# Mutational analysis of a minibinder against a Panicum hallii PDZ domain-containing protein

The target was a PDZ domain-containing protein from Panicum hallii.

Target sequence: MCHNEAYLNRNYYLYVNCVLPEASTFGLVIDQDGDVAGLAFFVGWSKTAVLPSFIIRTVIEMERNFRCIARPVHDLCLRAVQILDIHKREEILYVHNIDNGYIVDEVTIKSTAEIVGIREGDVIISFNGMHSQTMPELENYLLSLGLKFLEKKNESYKVVLKLKVYDPIESQEHIVNLPLGFSCSPSVKKRAKVQVTEKIPPSARKPLLC

Starting binder sequence: MSYRITPFDAKDVDLDDEYVELAERLVDVFFKDFGIFDFSSDSDDAEDARKKMVVVFVKFLKKVLQ

A model of the two together, with the target as the first chain:
């Protein structure tokens, strides 16, 4: 199970502290039944990102049916409580009685999220009553709402996300109704060929997998 | 439950495969800015990585859609 920080701009990935077999850059993650559970790729620093199959399947459905990917826009930066270091997880559990959820690291200034009262340090416990433990699980749920949004192209259909939010300052839970927007990026732009950052070399070490 | 990772082999993919167009779209969706993490500053390396990612998605699509 991945406990690592996100290295990419999207919440699609799990991260593990390992290198891929034979110092490969890419691989298929296979479960015990021989089914593909995800796609793996090395991101440097002895870390590998895994794109779960369930995310890929949701995107395929969206692309095939609508040729448009409706990405959720909520103006929050979140981290799953499960990926925090052990001391911080224990503090949150013992002080606030929270063993799961998503910490709000940032709220975009003057965003709808800020207006409805979400603040840095809040913990989001559930999304429309849904509980999950990883960033890809949450992202997949939000993508599924995007799929429904595309199916009902009527502008009268709006997605409102009912959040159960714990305020650690007031030590209380409350409900926040957050309108959820979607960004569709159907157009293809000419790709830039200029590399702007240092490339991460693959590690030579081969980790053990379970 | 345990998982294995099977290393990527770019030699097994026919670039005329029916899934190539969808695979290229998936690469754009998931890996548009990916080159800043895994590849040298050489643009040939970035293009090679993109081709490998397309092959990986073709392999995935063949396993899960077939």
């Amino acid at each position: 199970m991945c406990h690592n920080e996100a290295y990419l701009n999207r919440n699609y990935y799990l991260y593990v502290n390992c290198v891929l077999p034979e110092a490969s850059t890419f691989g298929l993650v296979i479960d015990q039944d021989g089914d593909v559970a995800g796609l793996a790729f090395f991101v440097g620093w002895s870390k590998t990102a895994v794109l779960p199959s369930f995310i890929i399947r949701t995107v395929i459905e969206m692309e095939r049916n609508f040729r448009c990917i409706a990405r959720p826009v909520h103006d929050l930066c979140l981290r799953a409580v499960q990926i925090l270091d052990i001391h911080k997880r224990e503090e949150i559990l013992y002080v606030h009685n929270i063993d799961n959820g998503y910490i709000v690291d940032e709220v975009t200034i003057k965003s709808t999220a800020e207006i409805v009262g979400i603040r840095e340090g809040d913990v989001i416990i559930s999304f429309n009553g849904m509980h999950s433990q990883t960033m890809p699980e949450l992202e997949n749920y939000l993508l599924s709402l995007g799929l429904k949004f595309l199916e009902k192209k009527n502008e009268s259909y709006k997605v409102v996300l009912k959040l159960k939010v714990y305020d650690p300052i007031e030590s209380q839970e409350h409900i926040v109704n957050l309108p959820l927007g979607f960004s569709c990026s159907p157009s293809v732009k000419k790709r830039a060929k200029v590399q702007v950052t240092e490339k991460i070399p693959p590690s030579a070490r081969k980790p053990l997998l379970c | 439950m345990s998982y294995r990772i099977t290393p990527f082999d770019a030699k097994d993919v026919d670039l005329d495969d029916e899934y190539v167009e969808l695979a290229e779209r998936l690469v754009d969706v998931f890996f548009k800015d990916f080159g800043i993490f895994d590849f040298s500053s050489d643009s040939d390396d970035a293009e090679d990585a993109r081709k490998k990612m397309v092959v990986v998605f073709v392999k995935f699509l063949k396993k899960v859609l077939q």

All structures and binding effects reported here were predicted by computation, and none was measured.

## F30L

The first candidate replaced Phe30, in the binder's first helix, with leucine. Phe30 had rested against target Tyr12, Leu51, Ile55, Ile56 and Val59, with a backbone hydrogen bond to Tyr13. After F30L, the binder was predicted to hold the target more loosely than the parent sequence did. The pose shifted and leucine reached only target Val59, suggesting that it could not cover this hydrophobic patch as the ring had.

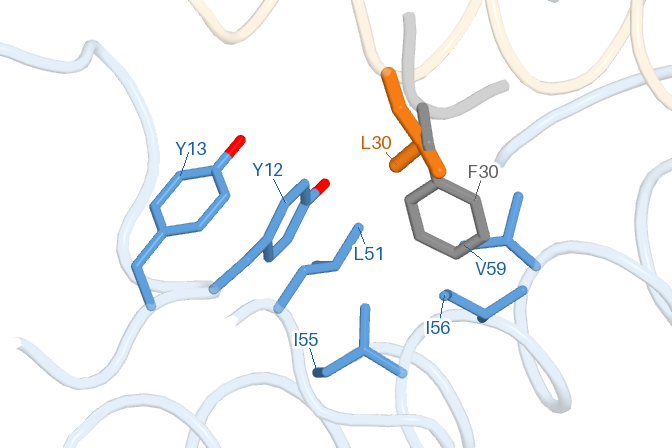
F30L, with the old side chain in gray, the new one in orange, and target Tyr12, Tyr13, Leu51, Ile55, Ile56 and Val59 in blue. Throughout, dashed lines are the polar contacts of just the one model drawn; the description keeps to bonds found in a majority of the models.

## T6F and F37V

Two mutations came together: T6F, where the binder's strand paired with the backbone of target Leu28, and F37V, where a loop touched target Tyr7, Leu8 and Ile200. Under this variant, the modelled interaction was essentially unaffected. Phe6 kept the pairing and reached target Ile30 and Pro207, while Val37 found no lasting partner. A gain may have offset a loss, but the effects were not separated.

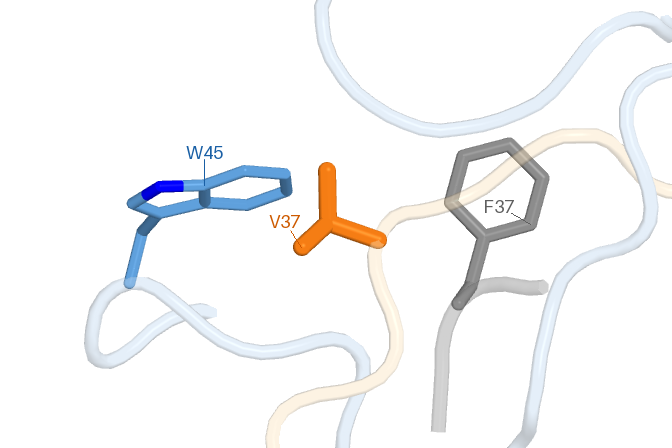
F37V beside target Trp45, with the old binder superimposed on the new pose.

## I36V

I36V shortened a binder loop residue that had only grazed target Glu198 and Ile200. The prediction was that binding remained about the same. In a shifted pose, Val36 lay against target Val43. With the isoleucine so little engaged, losing a methylene group probably cost little.

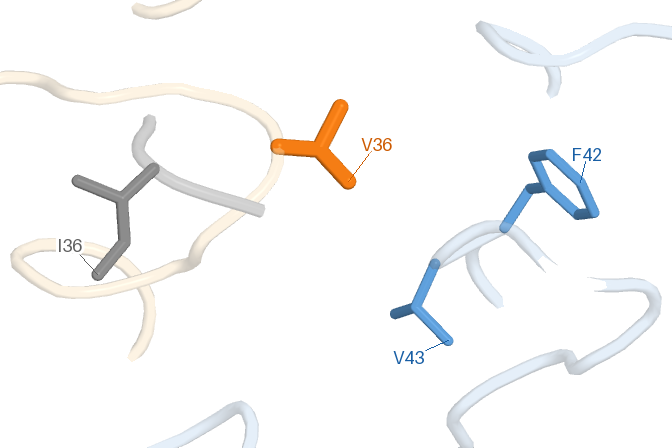
I36V near target Phe42 and Val43, with the old binder overlaid on the new pose.

## I5K

I5K put a charge into the binder's strand, where Ile5 had contacted target Leu20, Pro21, Gly27, Val29 and Ala40. In the calculations, the mutation appeared roughly neutral. Lys5 made no persistent contact, and binder Pro7 and Phe8 lost their packing against target Pro21 and Phe26, respectively. The contacts did not explain why these losses were tolerated.

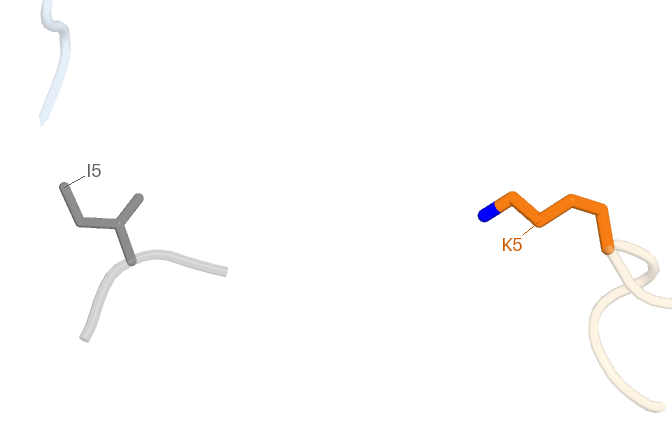
I5K, with the old binder superimposed on the new pose and no target residue near enough to draw.

## F30L and F39K

This candidate combined F30L, at the patch around target Leu51 and Val59, with F39K, at a binder loop position lacking a stable partner. The pair was predicted to make the binder stick less tightly than the parent sequence, still the starting design. Leu30 only brushed target Leu51, and Lys39 stayed unengaged. Since F30L alone had been unfavourable, it could have accounted for the result.

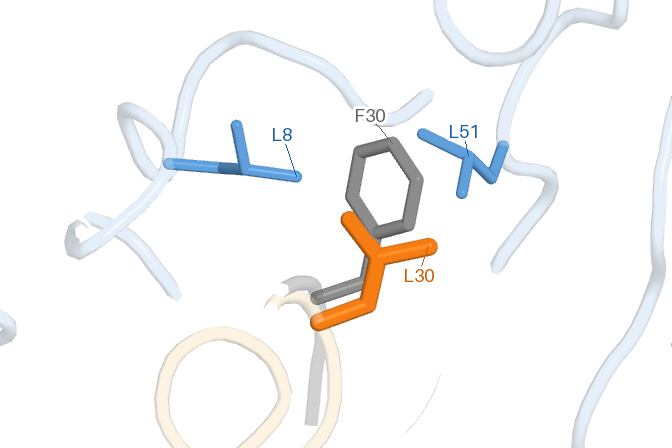
F30L near target Leu8 and Leu51, with the old binder overlaid on the new pose.

## F31E

F31E placed an acidic residue in the binder's first helix, where Phe31 had leaned on target Phe41. Given this mutation, the candidate was expected to surpass the parent sequence in binding by a wide margin, and it became the new parent. Glu31 itself scarcely reached target Val188. The pose changed, however: binder Ile5 met target Ser24, and binder Thr6 gained packing against target Ile30 and a further hydrogen bond to the Leu28 backbone, although some other contacts lapsed. The benefit was probably indirect, with a water-compatible side chain letting the binder settle differently.

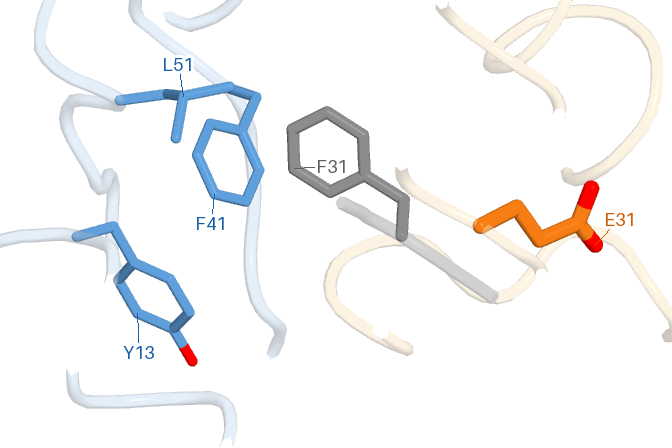
F31E with target Tyr13, Phe41 and Leu51.

## D33Q

D33Q removed a charge from the binder's first helix, where Asp33 had touched target Pro186 and made a backbone hydrogen bond to Arg71. Afterwards, the modelled binder held on about as tightly as the parent sequence. Gln33 lay against target Ile69 and preserved the hydrogen bond, which presumably needed no particular side chain.

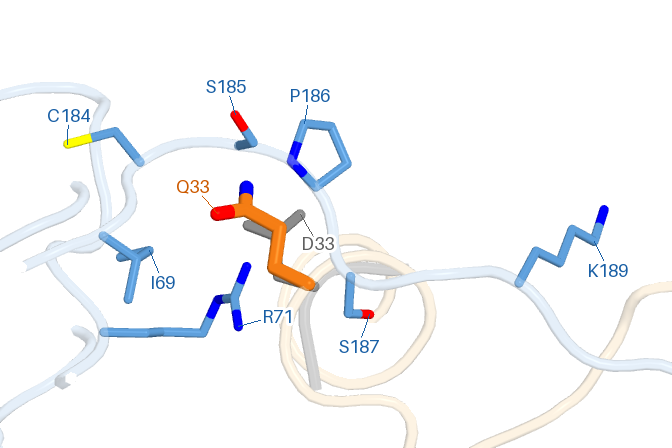
D33Q among target residues including Ile69, Arg71 and Pro186.

## I36M

I36M altered a binder loop residue that, in the pose adopted with F31E, sat against target Tyr12, Tyr13 and Phe41. Under this variant, the predicted interaction was disfavoured. Met36 contacted target Tyr13, Phe41 and Leu51 and formed a backbone hydrogen bond to Tyr13, but left Tyr12, while binder Met53 parted from target Phe41. A compact, branched side chain may have suited this aromatic surface better than a long, flexible one.

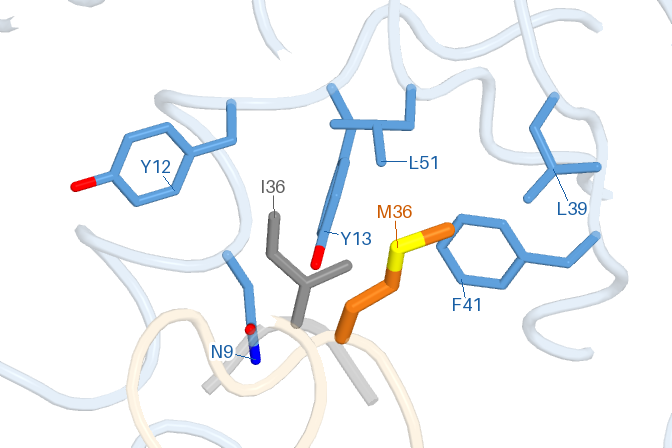
I36M with target Asn9, Tyr12, Tyr13, Leu39, Phe41 and Leu51.

## F30Y

F30Y added a hydroxyl to the binder ring lodged among target Leu51, Ile55, Ile56 and Val59. The prediction was that this weakened binding greatly. Tyr30 retained only target Leu51, and binder Thr6 lost the contacts gained with F31E. Burying a hydroxyl without a hydrogen-bonding partner is costly, which may have driven the ring from its nonpolar site.

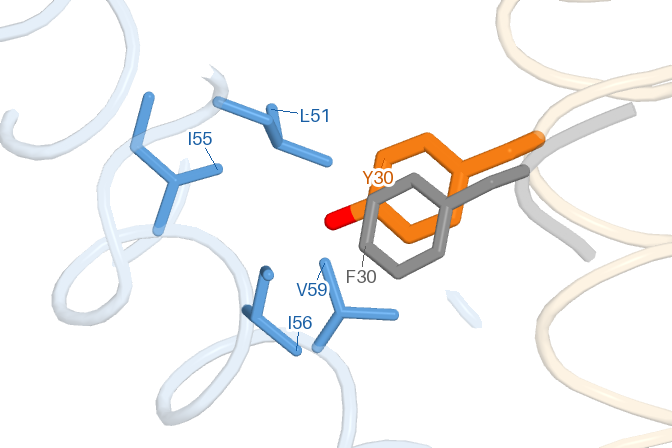
F30Y with target Leu51, Ile55, Ile56 and Val59.

## F60R

F60R introduced arginine into the binder's second helix, where Phe60 had engaged target Leu28, Val36, Leu39, Ser53, Ile56 and Ile60. In the calculations, it appeared to compromise binding severely. Arg60 kept only target Val36 and lay near the positively charged target Arg57. Lost hydrophobic packing and charge repulsion probably both contributed.

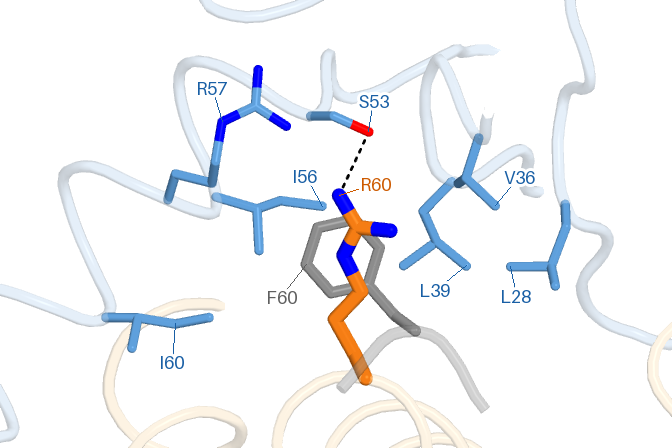
F60R with target Leu28, Val36, Leu39, Ser53, Ile56, Arg57 and Ile60.

## T6R and F39R

Arginine replaced both binder Thr6, which had hydrogen-bonded to target Leu28 and touched Ile30, and binder Phe39, which had no consistent contact. Together, the mutations were predicted to make the binder stick far less tightly. Arg6 preserved the backbone pairing but lost threonine's additional hydrogen bond and packing, Arg39 found no partner, and binder Phe30 slipped from target Ile55. Disruption along the strand was one plausible cause, although neither mutation could be singled out.

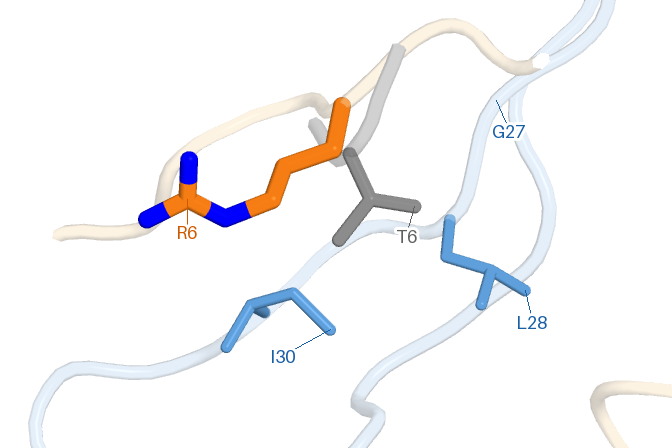
T6R with target Gly27, Leu28 and Ile30.

## F8Y and M53L

F8Y changed a binder loop residue that had skimmed target Ala23 and Phe26, and M53L a second-helix residue that had contacted target Phe26 and Phe41. Given both, the candidate was expected to bind better than the parent sequence, and they were carried forward with F31E. Tyr8 lay against target Ser24 and paired backbones with Phe26, while Leu53 met target Phe26 and Leu39. In the adjusted pose, binder Asp33 exchanged its hydrogen bond to target Arg71 for a salt bridge. A better fit around target Phe26 may have been responsible, but neither mutation was tested alone.

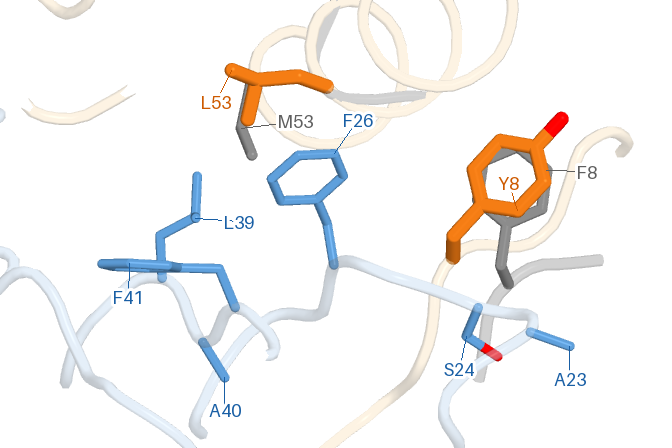
F8Y and M53L with target Ala23, Ser24, Phe26, Leu39, Ala40 and Phe41.

## V29I and K63R

V29I and K63R made a conservative change in each helix. Binder Val29 had touched target Glu63 and Ile69, and binder Lys63 had lain along target Leu28, Ile30 and Val36. After these mutations, the predicted hold was about as tight as that of the parent sequence. The isoleucine additionally reached target Val59, whereas the arginine lost Leu28. Similar chemistry at both positions probably explained the similar result.

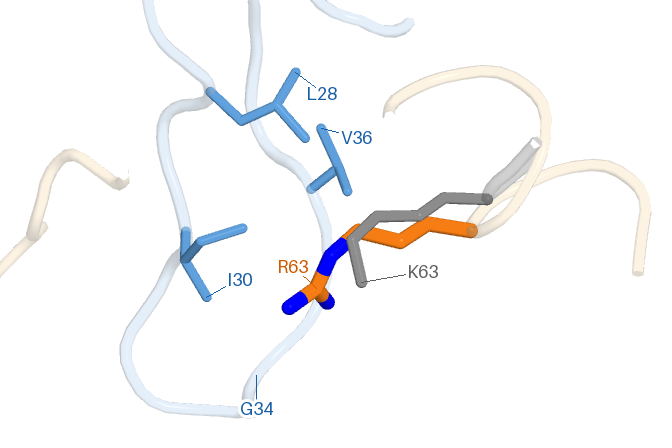
K63R with target Leu28, Ile30, Gly34 and Val36.

## F39M

F39M removed a ring from the binder's loop that by now rested on target Phe26. Under this variant, the computed interaction was less favourable. Met39 made only glancing contact with that residue, and binder Lys52 lost its hydrogen bond to the backbone of target Ala23. Hydrophobicity alone apparently did not replace the packing between aromatic rings.

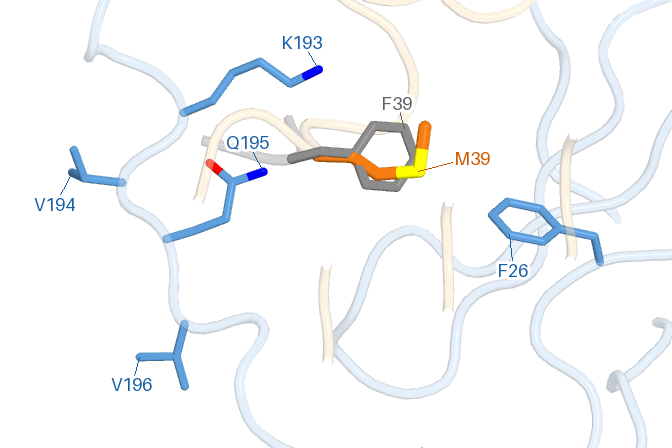
F39M with target Phe26, Lys193, Val194, Gln195 and Val196.

## F39R

F39R, this time alone, exchanged the same binder ring on target Phe26 for a positive charge. The expectation from the model was of much weaker binding. Arg39 held no stable contact, the pose moved, and binder Asp33 lost its salt bridge to target Arg71. Arginine seemed a poorer substitute for the ring than methionine, and it might also have contributed to the earlier result with T6R.

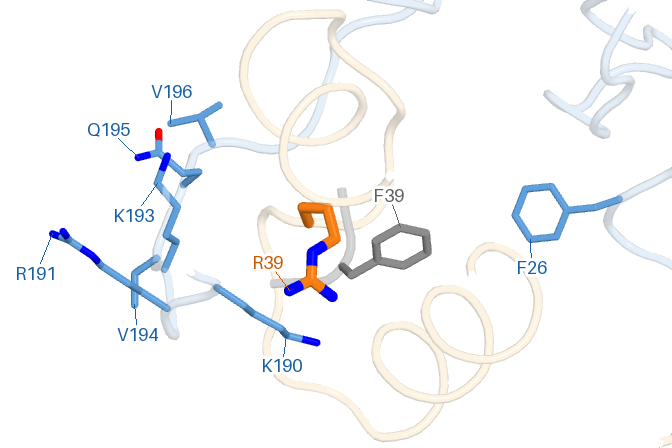
F39R among target residues including Phe26, Lys190, Arg191 and Lys193.

## F30I

F30I placed a β-branched residue where binder Phe30 had contacted target Leu51, Ile55, Ile56 and Val59. As modelled, it appeared to impair binding greatly. The isoleucine only grazed target Leu51, and binder Phe34 came away from target Ile69 and Leu143. Together with the leucine and tyrosine results, this suggested that the site required a large, flat and wholly nonpolar side chain.

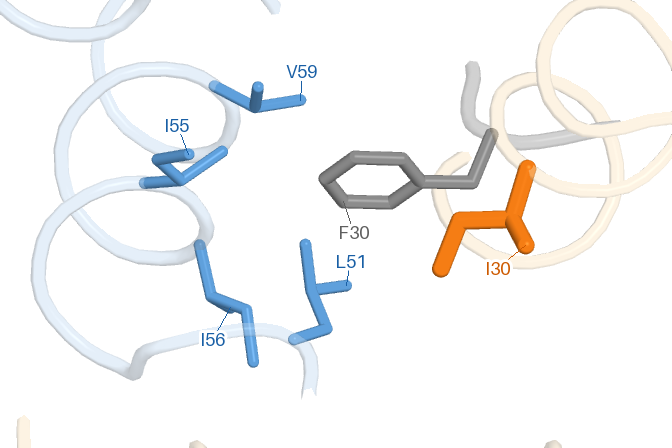
F30I with target Leu51, Ile55, Ile56 and Val59.

## D38N

D38N neutralised a binder loop residue in marginal contact with target Val194 and Gln195. In short, the binder was predicted to stick much as before. Asn38 still brushed target Gln195, so the charge probably contributed little at this edge of the interface.

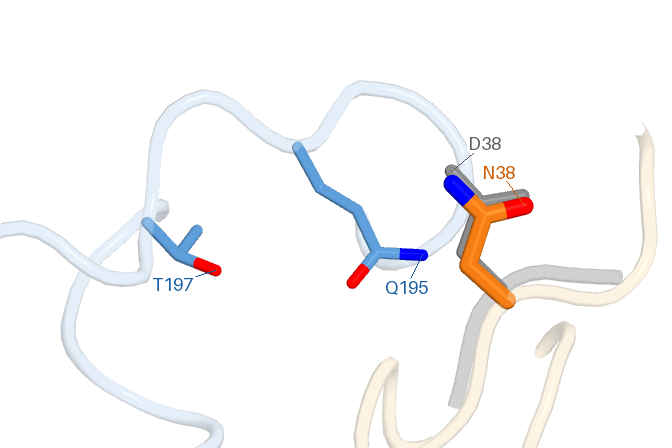
D38N with target Gln195 and Thr197.

## S41E

S41E added a negative charge to the binder's loop, where Ser41 had lightly touched target Lys193. Given this mutation, the candidate was expected roughly to equal the parent sequence in binding. Glu41 formed no lasting contact, even with that lysine, and probably remained exposed to solvent.

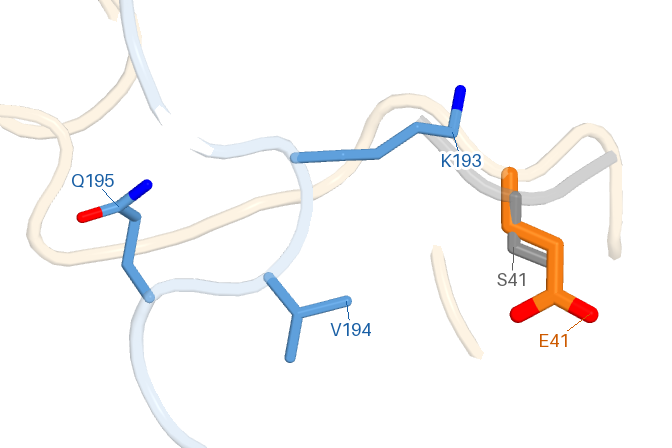
S41E with target Lys193, Val194 and Gln195.

## The design carrying F8Y, F31E and M53L

The best design retained only F8Y, F31E and M53L. It was predicted to bind far better than the starting design, and its interface was modelled with confidence.

Final binder sequence: MSYRITPYDAKDVDLDDEYVELAERLVDVFEKDFGIFDFSSDSDDAEDARKKLVVVFVKFLKKVLQ

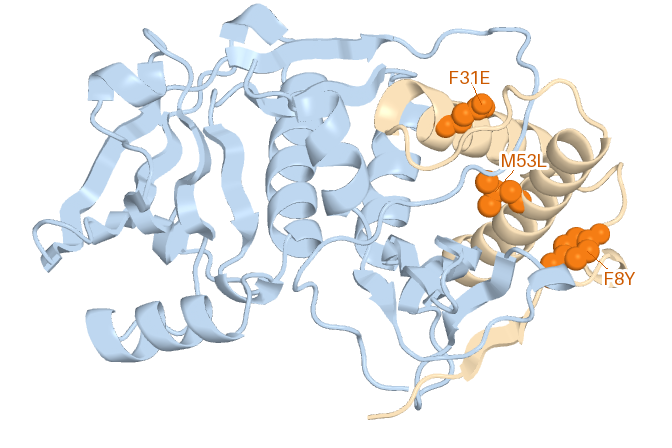
The whole final complex, with the target in pale blue, the binder in pale orange, and the side chains changed by F8Y, F31E and M53L as orange spheres.

The predictions favoured a binder anchored by phenylalanines on hydrophobic target surfaces: Phe30 against target Leu51, Ile55, Ile56 and Val59, and Phe60 against target Leu28, Val36, Ile56 and Ile60. In the binder's loop, they preferred branched Ile36 beside target Tyr12, Tyr13 and Phe41, and aromatic Phe39 on target Phe26. Backbone hydrogen bonds from binder Arg4, Thr6 and Tyr8 to target Ile30, Leu28 and Phe26 aligned the strand and its adjoining loop. Binder Tyr8 and Leu53 were favoured as a pair, and glutamate was strongly preferred to phenylalanine at binder position 31, despite making almost no contact.

The binder substitutions to avoid, according to the predictions, were leucine, isoleucine or tyrosine at position 30, arginine at 60 or 39, and methionine at 36 or 39. The polar exchanges at 33, 38 and 41 and the conservative pair at 29 and 63 were tolerated but brought no predicted gain.